Student: The target is an SMI1/KNR4 family protein from Capnocytophaga sputigena.

Target sequence: MNYLKKLQQSDEFEYCEGATAEEIQIVETSLGVLLPKAYVKFLNECGSCNFGDTYINGVYKEDGTLSYPVVELTKQLREELNVPDDFLVLNYEINEYLILYKVSKNRYSQRFKSI

Starting antibody Fv: VH: EVQLVQSGAEVKKPGASVKVSCKASGYTSSKDSVYWVRQAPGQGLEWIGEIDLEDLKKNFNEKFKSRATLTVDTSTSTAYLELSSLRSEDTAVYYCARIHLRIYWGQGTLVTVSS VL: DIQMTQSPSSLSASVGDRVTITCKASQNIDDDLAWFQQKPGKAPKGLIRSGDILLSGVPSRFSGSGSGTDFTLTISSLQPEDFATYYCQQFYSDVYTFGQGTKVEIK

Predicted starting complex, target first:
């Protein structure tokens, strides 16, 4: 089932212009991680999004504006909350919730084989 | 942003050893891996082995395991491949590659084994 | 070791042609496959990672598909600079085997 396509048809789902391969690489190099395939597809198709009041940060790209909220937020919380360097921070609402996404540190090999 | 510079061409006799160096400059990470590939004249790419720079574990193509030695000098950002008991069929261009967020390649080192 | 078999081993094509190259793994490798381009006398250049993720700086005429054992590299409209040898490489096991290569030549 294509959940992203189904969400894109909802009036409550908002998204921006999708990220290019170059912009996605900037996320990877800035955070020192290889992004999971599902998140790469999200960045490529949506950039960033919200459904109602819940935001999923990515690459923000609209009306000639380009920024990297996932990079900014992840770097901030790695420093402030000691979020490990193998996580992305997709959203943070102070005193409410923190949305994390575990990522691989290794490139091309999606894993060191778990033992 | 990462450059890999390999040592110069080598001419060796059968039974000798060769040690090829691969020096990294620019941005590097302790999370990188370095692997080695060779290409005999007119042939395809052949993977030799890898050293993981984070934990120093090594993996080898079984064909080379008894003759290949992989080392790294972290103080100079230089990786080494040593291949012993050379034969004429070891004549090839030897490449290093550094894996992090992308794969960066050295320029290649021609090793010629002839009597 | 995981064997990677490319097809065809060579092909002749004209500028503008759609070119399809396949890579078959001897066992499941999930999507841990990359595609490389190599021109004579040069080091390989990465094109695709994870089966279908286009690397930065690679023209959009290149695409990848597949998972498991069967993978495809497609060039939608062949350009003069695309005449090269193409390799797949798996990263699923600890021994990162290459396919034998596919040479794309001018017809």
């Amino acid at each position: 089932m294509n959940y992203l396509k189904k969400l894109q048809q909802s009036d409550e789902f908002e998204y921006c212009e999708g990220a290019t391969a170059e912009e996605i690489q900037i996320v990877e190099t800035s955070l020192g991680v290889l992004l999971p395939k599902a998140y790469v597809k999200f960045l490529n198709e949506c950039g960033s999004c919200n459904f109602g009041d819940t935001y999923i940060n990515g690459v923000y790209k609209e009306d000639g504006t380009l920024s990297y909220p996932v990079v900014e937020l992840t770097k901030q919380l790695r420093e402030e909350l000691n979020v490990p360097d193998d996580f992305l921070v997709l959203n943070y609402e102070i005193n409410e919730y923190l949305i994390l996404y575990k990522v691989s540190k290794n490139r091309y090999s999606q894993r060191f084989k778990s033992i | 942003e990462v450059q890999l510079v390999q040592s110069g061409a080598e001419v060796k006799k059968p039974g000798a050893s060769v040690k090829v160096s691969c020096k990294a400059s620019g941005y590097t990470s302790s999370k990188d891996s370095v692997y080695w590939v060779r290409q005999a004249p007119g042939q395809g790419l052949e993977w030799i082995g890898e050293i993981d720079l984070e934990d120093l574990k090594k993996n080898f193509n079984e064909k080379f395991k008894s003759r290949a030695t992989l080392t790294v000098d972290t103080s100079t950002s230089t990786a080494y491949l040593e291949l012993s008991s050379l034969r004429s069929e070891d004549t090839a261009v030897y490449y290093c590659a550094r894996i992090h967020l992308r794969i960066y390649w050295g320029q290649g080192t021609l090793v010629t084994v002839s009597s | 070791d995981i064997q990677m078999t490319q097809s065809p081993s060579s092909l002749s094509a004209s500028v503008g042609d759609r070119v399809t190259i396949t890579c078959k793994a001897s066992q499941n490798i999930d999507d841990d496959l990359a595609w490389f381009q190599q021109k004579p006398g040069k080091a390989p250049k990465g094109l695709i990672r994870s089966g279908d993720i286009l690397l930065s700086g690679v023209p959009s005429r290149f695409s990848g598909s597949g998972s498991g054992t069967d993978f495809t590299l497609t060039i939608s409209s062949l350009q003069p600079e695309d005449f090269a040898t193409y390799y797949c490489q798996q990263f699923y096991s600890d021994v990162y085997t290459f396919g034998q290569g596919t040479k794309v030549e001018i017809k």

Tutor: Every structure and effect here comes from computational prediction, not measurement.

Student: Numbering each chain sequentially, the first trial pairs heavy-chain (HC) p.Arg102Met with light-chain (LC) p.Phe91Trp. HC Arg102 hydrogen-bonds to target Gln25, and LC Phe91 rests against target Tyr108 and Ser109. What happens?

Tutor: The pair underperforms badly in silico, with no reliable binding mode. Methionine cannot replace arginine's hydrogen bond, and tryptophan may be too large, but either could be responsible.

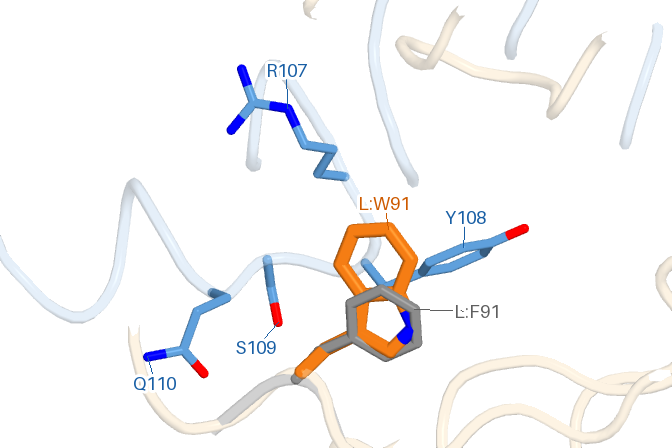
LC p.Phe91Trp beside target Tyr108 and Ser109, with the old side chain gray, the new one orange and target residues blue. In every panel, a dashed line is a polar contact in that particular model; the description keeps to bonds found in a majority of the models.

Student: What about LC p.Asp32Tyr with LC p.Ser56Phe? Asp32 grazes target Tyr108 and Gln110, while Ser56 lies against target Ala21, Glu22 and Gln25, hydrogen-bonding to the last.

Tutor: They are predicted to weaken binding, and the antibody's placement becomes uncertain. One or both rings may crowd the interface.

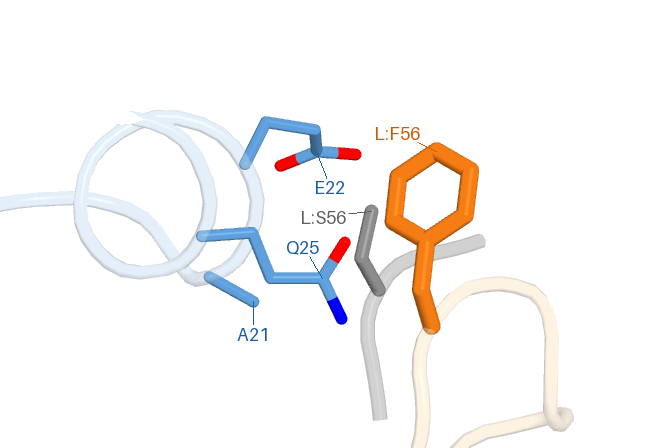
LC p.Ser56Phe near target Ala21, Glu22 and Gln25.

Student: And LC p.Ser56Ala alone, at that same Gln25 hydrogen bond?

Tutor: It outperforms the start in silico and becomes the parent sequence. Alanine still fits against target Glu22 and Gln25, so a small side chain seems sufficient on this helix. Elsewhere, HC Glu54 gains a salt bridge to target Lys105, and HC Lys31 no longer sits near that like charge, which may contribute.

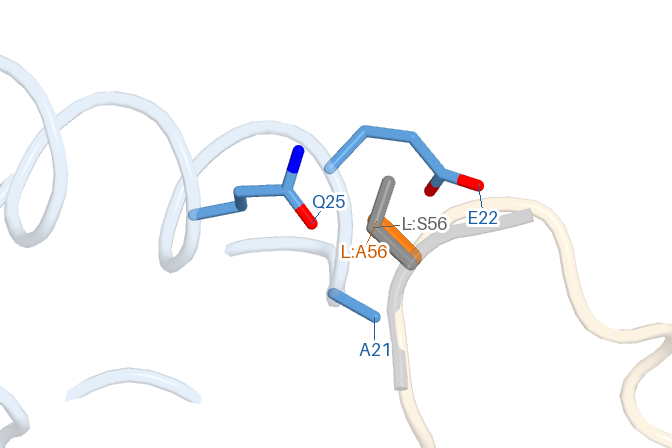
LC p.Ser56Ala with target Ala21, Glu22 and Gln25.

Student: Next come LC p.Asp31Tyr and LC p.Ala56Asn. Asp31 forms a salt bridge with target Lys37, and Ala56 has the contacts you just described.

Tutor: Predicted binding is much weaker, without a dependable arrangement. Losing the charge pair could explain it, as could enlarging position 56.

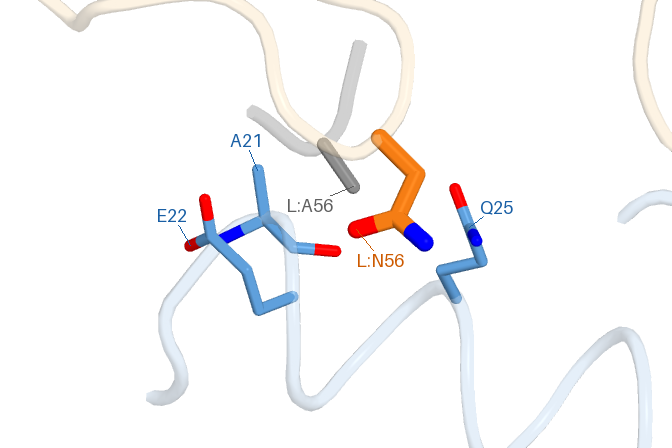
LC p.Ala56Asn overlaid on the earlier design's pose, near target Glu22 and Gln25.

Student: How do HC p.Arg102Tyr and LC p.Ser50Thr fare? In the parent sequence, Arg102 only brushes target Gln25 and Tyr108, and Ser50 makes a backbone hydrogen bond with target Lys37.

Tutor: Together they are predicted to strengthen binding, so both carry forward. HC Tyr102 lies against target Gln25, Glu28 and Leu34 and hydrogen-bonds to Glu28, plausibly suiting a patch that is partly polar and partly greasy. LC Thr50 keeps the backbone bond and adds packing against target Lys37 and Gln110. Some polar contacts elsewhere disappear, and the credit cannot be divided.

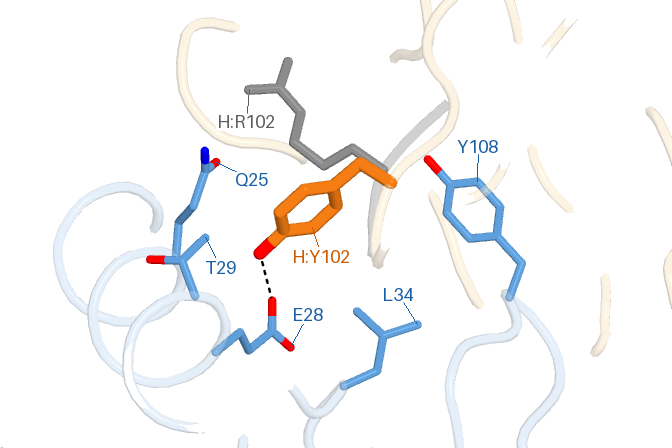
HC p.Arg102Tyr among target Gln25, Glu28 and Leu34.

Student: Now HC p.Lys31Trp with LC p.Tyr92Ser. The old residues make backbone hydrogen bonds with target Asn106 and Arg111, respectively.

Tutor: This variant underperforms in silico. LC Ser92 keeps its bond, while HC Trp31 trades its own for packing on target Lys105. HC Tyr102 also loses its packing against target Glu28, so the new contact may not repay the losses.

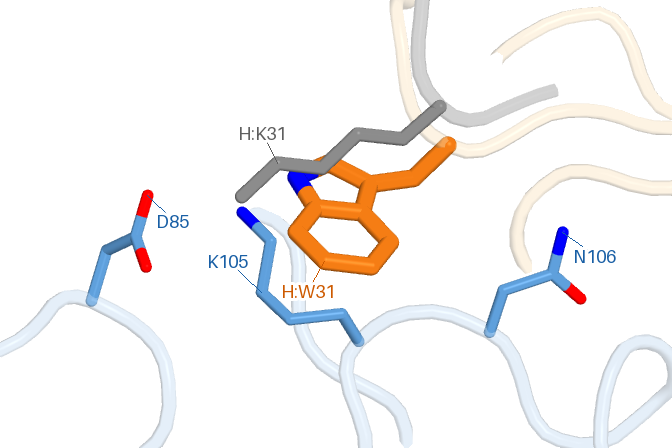
HC p.Lys31Trp near target Asp85, Lys105 and Asn106.

Student: What of HC p.Leu101Gly with HC p.Tyr102Arg? Leu101 nestles against target Thr29, Gly32 and Val33, next to Tyr102's patch at Gln25, Glu28 and Leu34.

Tutor: The prediction is far weaker binding. The antibody shifts, Gly101 hardly reaches the target, and Arg102 packs only against Gln25. HC Ile103 also leaves target Tyr108. New salt bridges elsewhere apparently cannot replace the packing of this CDR-H3 loop.

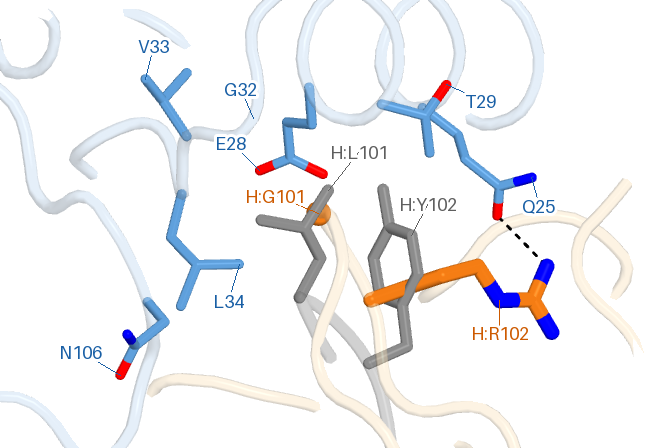
HC p.Leu101Gly and HC p.Tyr102Arg facing target Gln25, Glu28, Thr29, Gly32, Val33 and Leu34.

Student: Suppose HC p.Leu101Tyr is the only change, at that Thr29, Gly32 and Val33 surface?

Tutor: It underperforms severely in silico, and no convincing complex emerges. This isolates position 101: the spot seems to suit leucine's compact, branched shape better than a long ring with a polar tip.

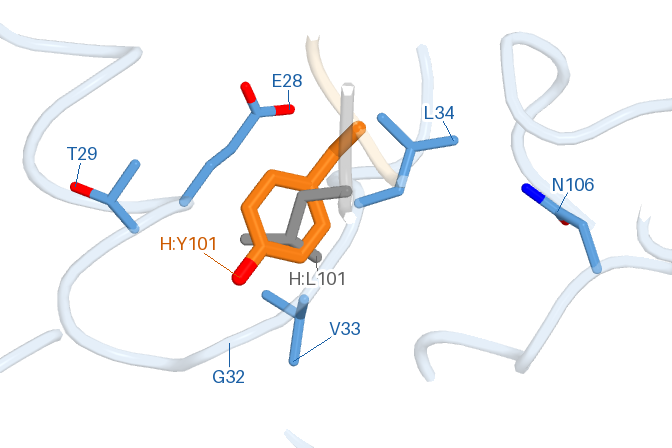
HC p.Leu101Tyr by target Thr29, Gly32 and Val33.

Student: Then HC p.Glu50Lys and LC p.Asp52Thr? Glu50 skims target Arg107, and Asp52 packs and forms a salt bridge with target Lys37.

Tutor: Predicted binding is about unchanged, and the parent sequence stays. HC Lys50 finds no steady partner, while LC Thr52 keeps the packing without the charge pair. The antibody shifts, gaining and losing other contacts. That salt bridge may be dispensable, though compensation could hide its value.

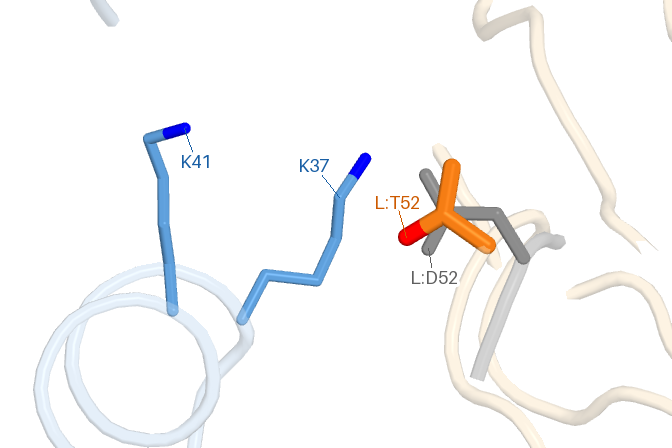
LC p.Asp52Thr near target Lys37 and Lys41.

Student: Consider LC p.Arg49His with LC p.Thr50Leu. Framework residue Arg49 pairs with target Glu28 and lies on target Leu34 and Tyr108, while Thr50 contacts target Lys37 and Gln110.

Tutor: These are predicted to weaken binding sharply, leaving the docking unresolved. Shorter, mostly neutral histidine probably cannot maintain the salt bridge, and leucine may overfill a place that accepts serine or threonine.

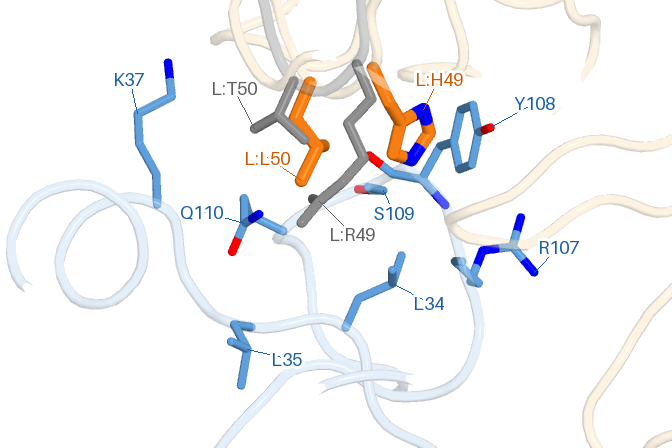
LC p.Arg49His and LC p.Thr50Leu overlaid on the earlier design's pose, near target Leu34, Lys37, Tyr108 and Gln110.

Student: What about HC p.Leu101Ser with LC p.Ser93Asn? Leu101 still covers target Thr29, Gly32 and Val33, and Ser93 scarcely meets target Arg111.

Tutor: In silico, the variant falls far below the parent sequence and has no trustworthy placement. I suspect the loss of leucine's nonpolar surface, consistent with the other position 101 variants, although the LC mutation may contribute.

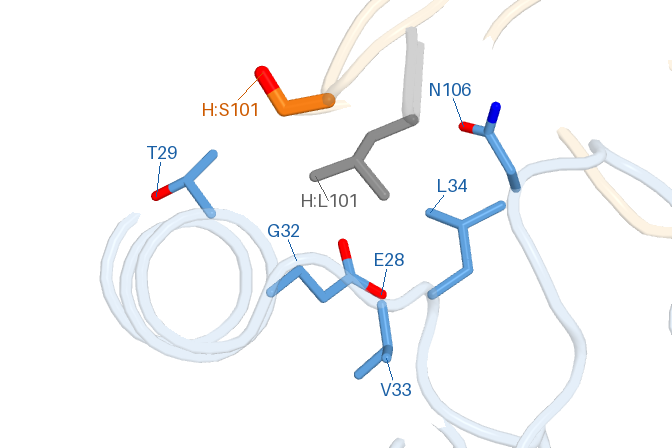
HC p.Leu101Ser overlaid on the earlier design's pose, by target Thr29, Gly32 and Val33.

Student: And HC p.Tyr102Val with LC p.Leu55Asn? Tyr102 spans target Gln25, Glu28 and Leu34, whereas Leu55 lightly touches target Ala21 and Tyr108.

Tutor: A large drop in binding is predicted. LC Asn55 remains marginal, but HC Val102 keeps only Gln25, and the antibody moves. Valine likely lacks the reach and hydroxyl needed for Glu28, though its effect is not isolated.

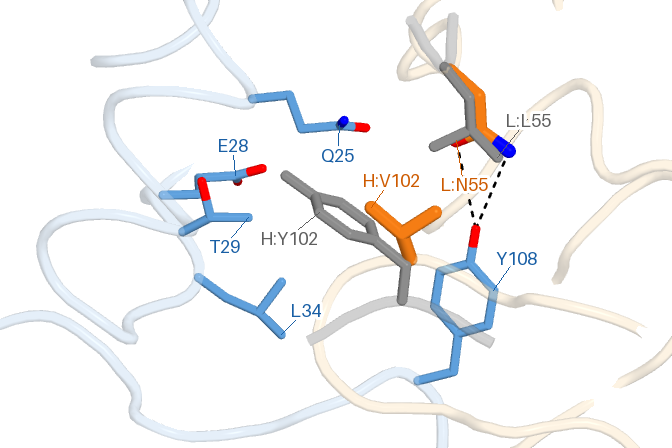
HC p.Tyr102Val and LC p.Leu55Asn with target Gln25, Glu28, Leu34 and Tyr108.

Student: How about HC p.Ile99Gln with LC p.Leu54Lys? The old residues just graze target Asn106 and Ala21, respectively.

Tutor: This pair outperforms in silico and becomes the parent sequence. HC Gln99 lies against target Arg107 and hydrogen-bonds to the backbone of Tyr108 and Ser109, and to Ser109's side chain. As the antibody shifts, HC Ser33 bonds to target Arg107 and HC Asp52 pairs with target Arg111, while some LC contacts with this loop disappear. LC Lys54 stays peripheral, so glutamine's amide, which both donates and accepts hydrogen bonds, is the likelier but unproven cause.

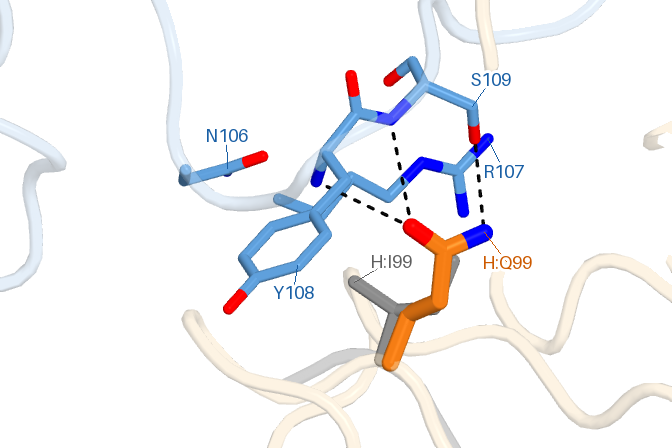
HC p.Ile99Gln beside target Arg107, Tyr108 and Ser109.

Student: Next are HC p.Asp52Glu and LC p.Phe91Ala. Asp52 forms salt bridges with target Arg107 and Arg111 and touches Phe112, while Phe91 rests on target Tyr108 and Ser109.

Tutor: They underperform by a wide margin in silico. In the shifted complex, HC Glu52 merely brushes target Lys113, LC Ala91 contacts Arg111 instead, and HC Ser33 and Glu54 lose their arginine partners. Glutamate may be too long despite its matching charge, and alanine may leave a gap.

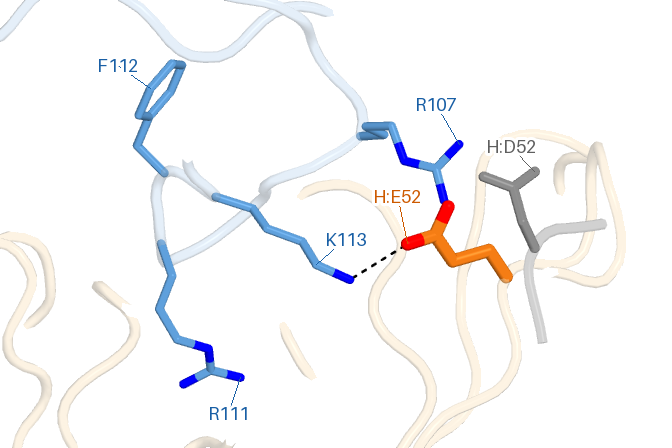
HC p.Asp52Glu near target Arg107, Arg111, Phe112 and Lys113.

Student: What does LC p.Ile53Tyr do? Ile53 sits against target Lys37 and Val40.

Tutor: By itself, it is predicted to weaken binding greatly, with no settled orientation. Isoleucine probably fits against the valine and the lysine's hydrocarbon stem, where tyrosine is too bulky.

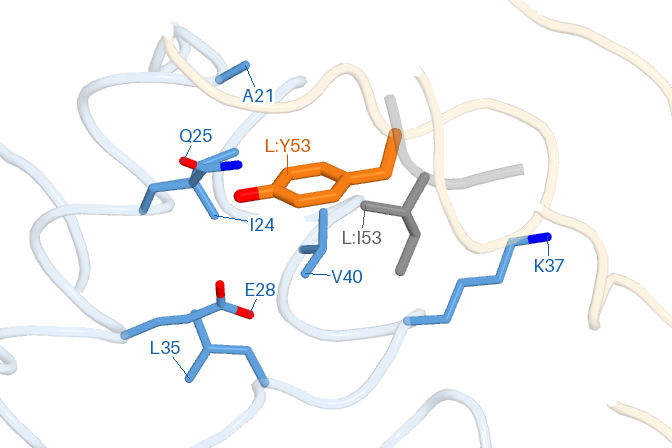
LC p.Ile53Tyr near target Lys37 and Val40.

Student: Which design is best overall?

Tutor: The one carrying HC p.Ile99Gln and p.Arg102Tyr with LC p.Ser50Thr, p.Leu54Lys and p.Ser56Ala. It far outperforms the start in silico, with a confidently predicted interface.

Final sequence: VH: EVQLVQSGAEVKKPGASVKVSCKASGYTSSKDSVYWVRQAPGQGLEWIGEIDLEDLKKNFNEKFKSRATLTVDTSTSTAYLELSSLRSEDTAVYYCARQHLYIYWGQGTLVTVSS VL: DIQMTQSPSSLSASVGDRVTITCKASQNIDDDLAWFQQKPGKAPKGLIRTGDIKLAGVPSRFSGSGSGTDFTLTISSLQPEDFATYYCQQFYSDVYTFGQGTKVEIK

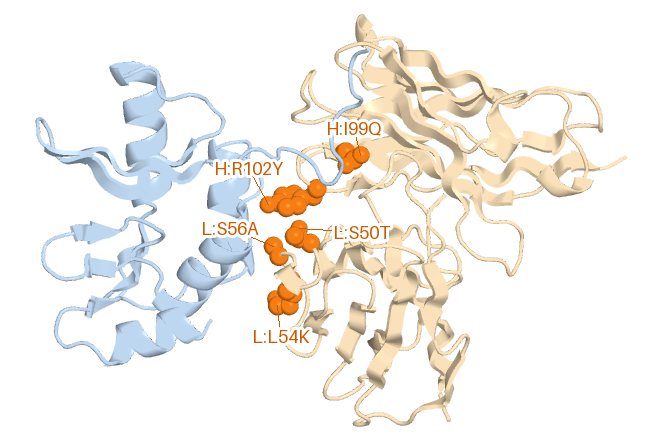
The final complex, with the target pale blue, the binder pale orange and side chains that differ from the start as orange spheres.

Student: So what does this target want from a binder?

Tutor: The predictions favor leucine at HC 101 against target Thr29, Gly32 and Val33, and isoleucine at LC 53 against Lys37 and Val40. Along the target's Glu22 to Glu28 stretch, they favor alanine at LC 56, with HC Tyr102 and LC Arg49 engaging Glu28. Target Lys37 suits a small threonine at LC 50 and nearby acids, with LC Asp52 appearing replaceable. The target's Arg107 to Phe112 loop suits a hydrogen-bonding glutamine at HC 99, phenylalanine at LC 91, and acidic HC residues, notably Asp52, facing its arginines.

They argue against tyrosine at HC 101 or LC 53. Less certainly, because those mutations came in pairs, they disfavor shrinking HC 101 or 102, enlarging LC 56, resizing LC 91 or HC 52, and removing the charge at LC 31 or 49.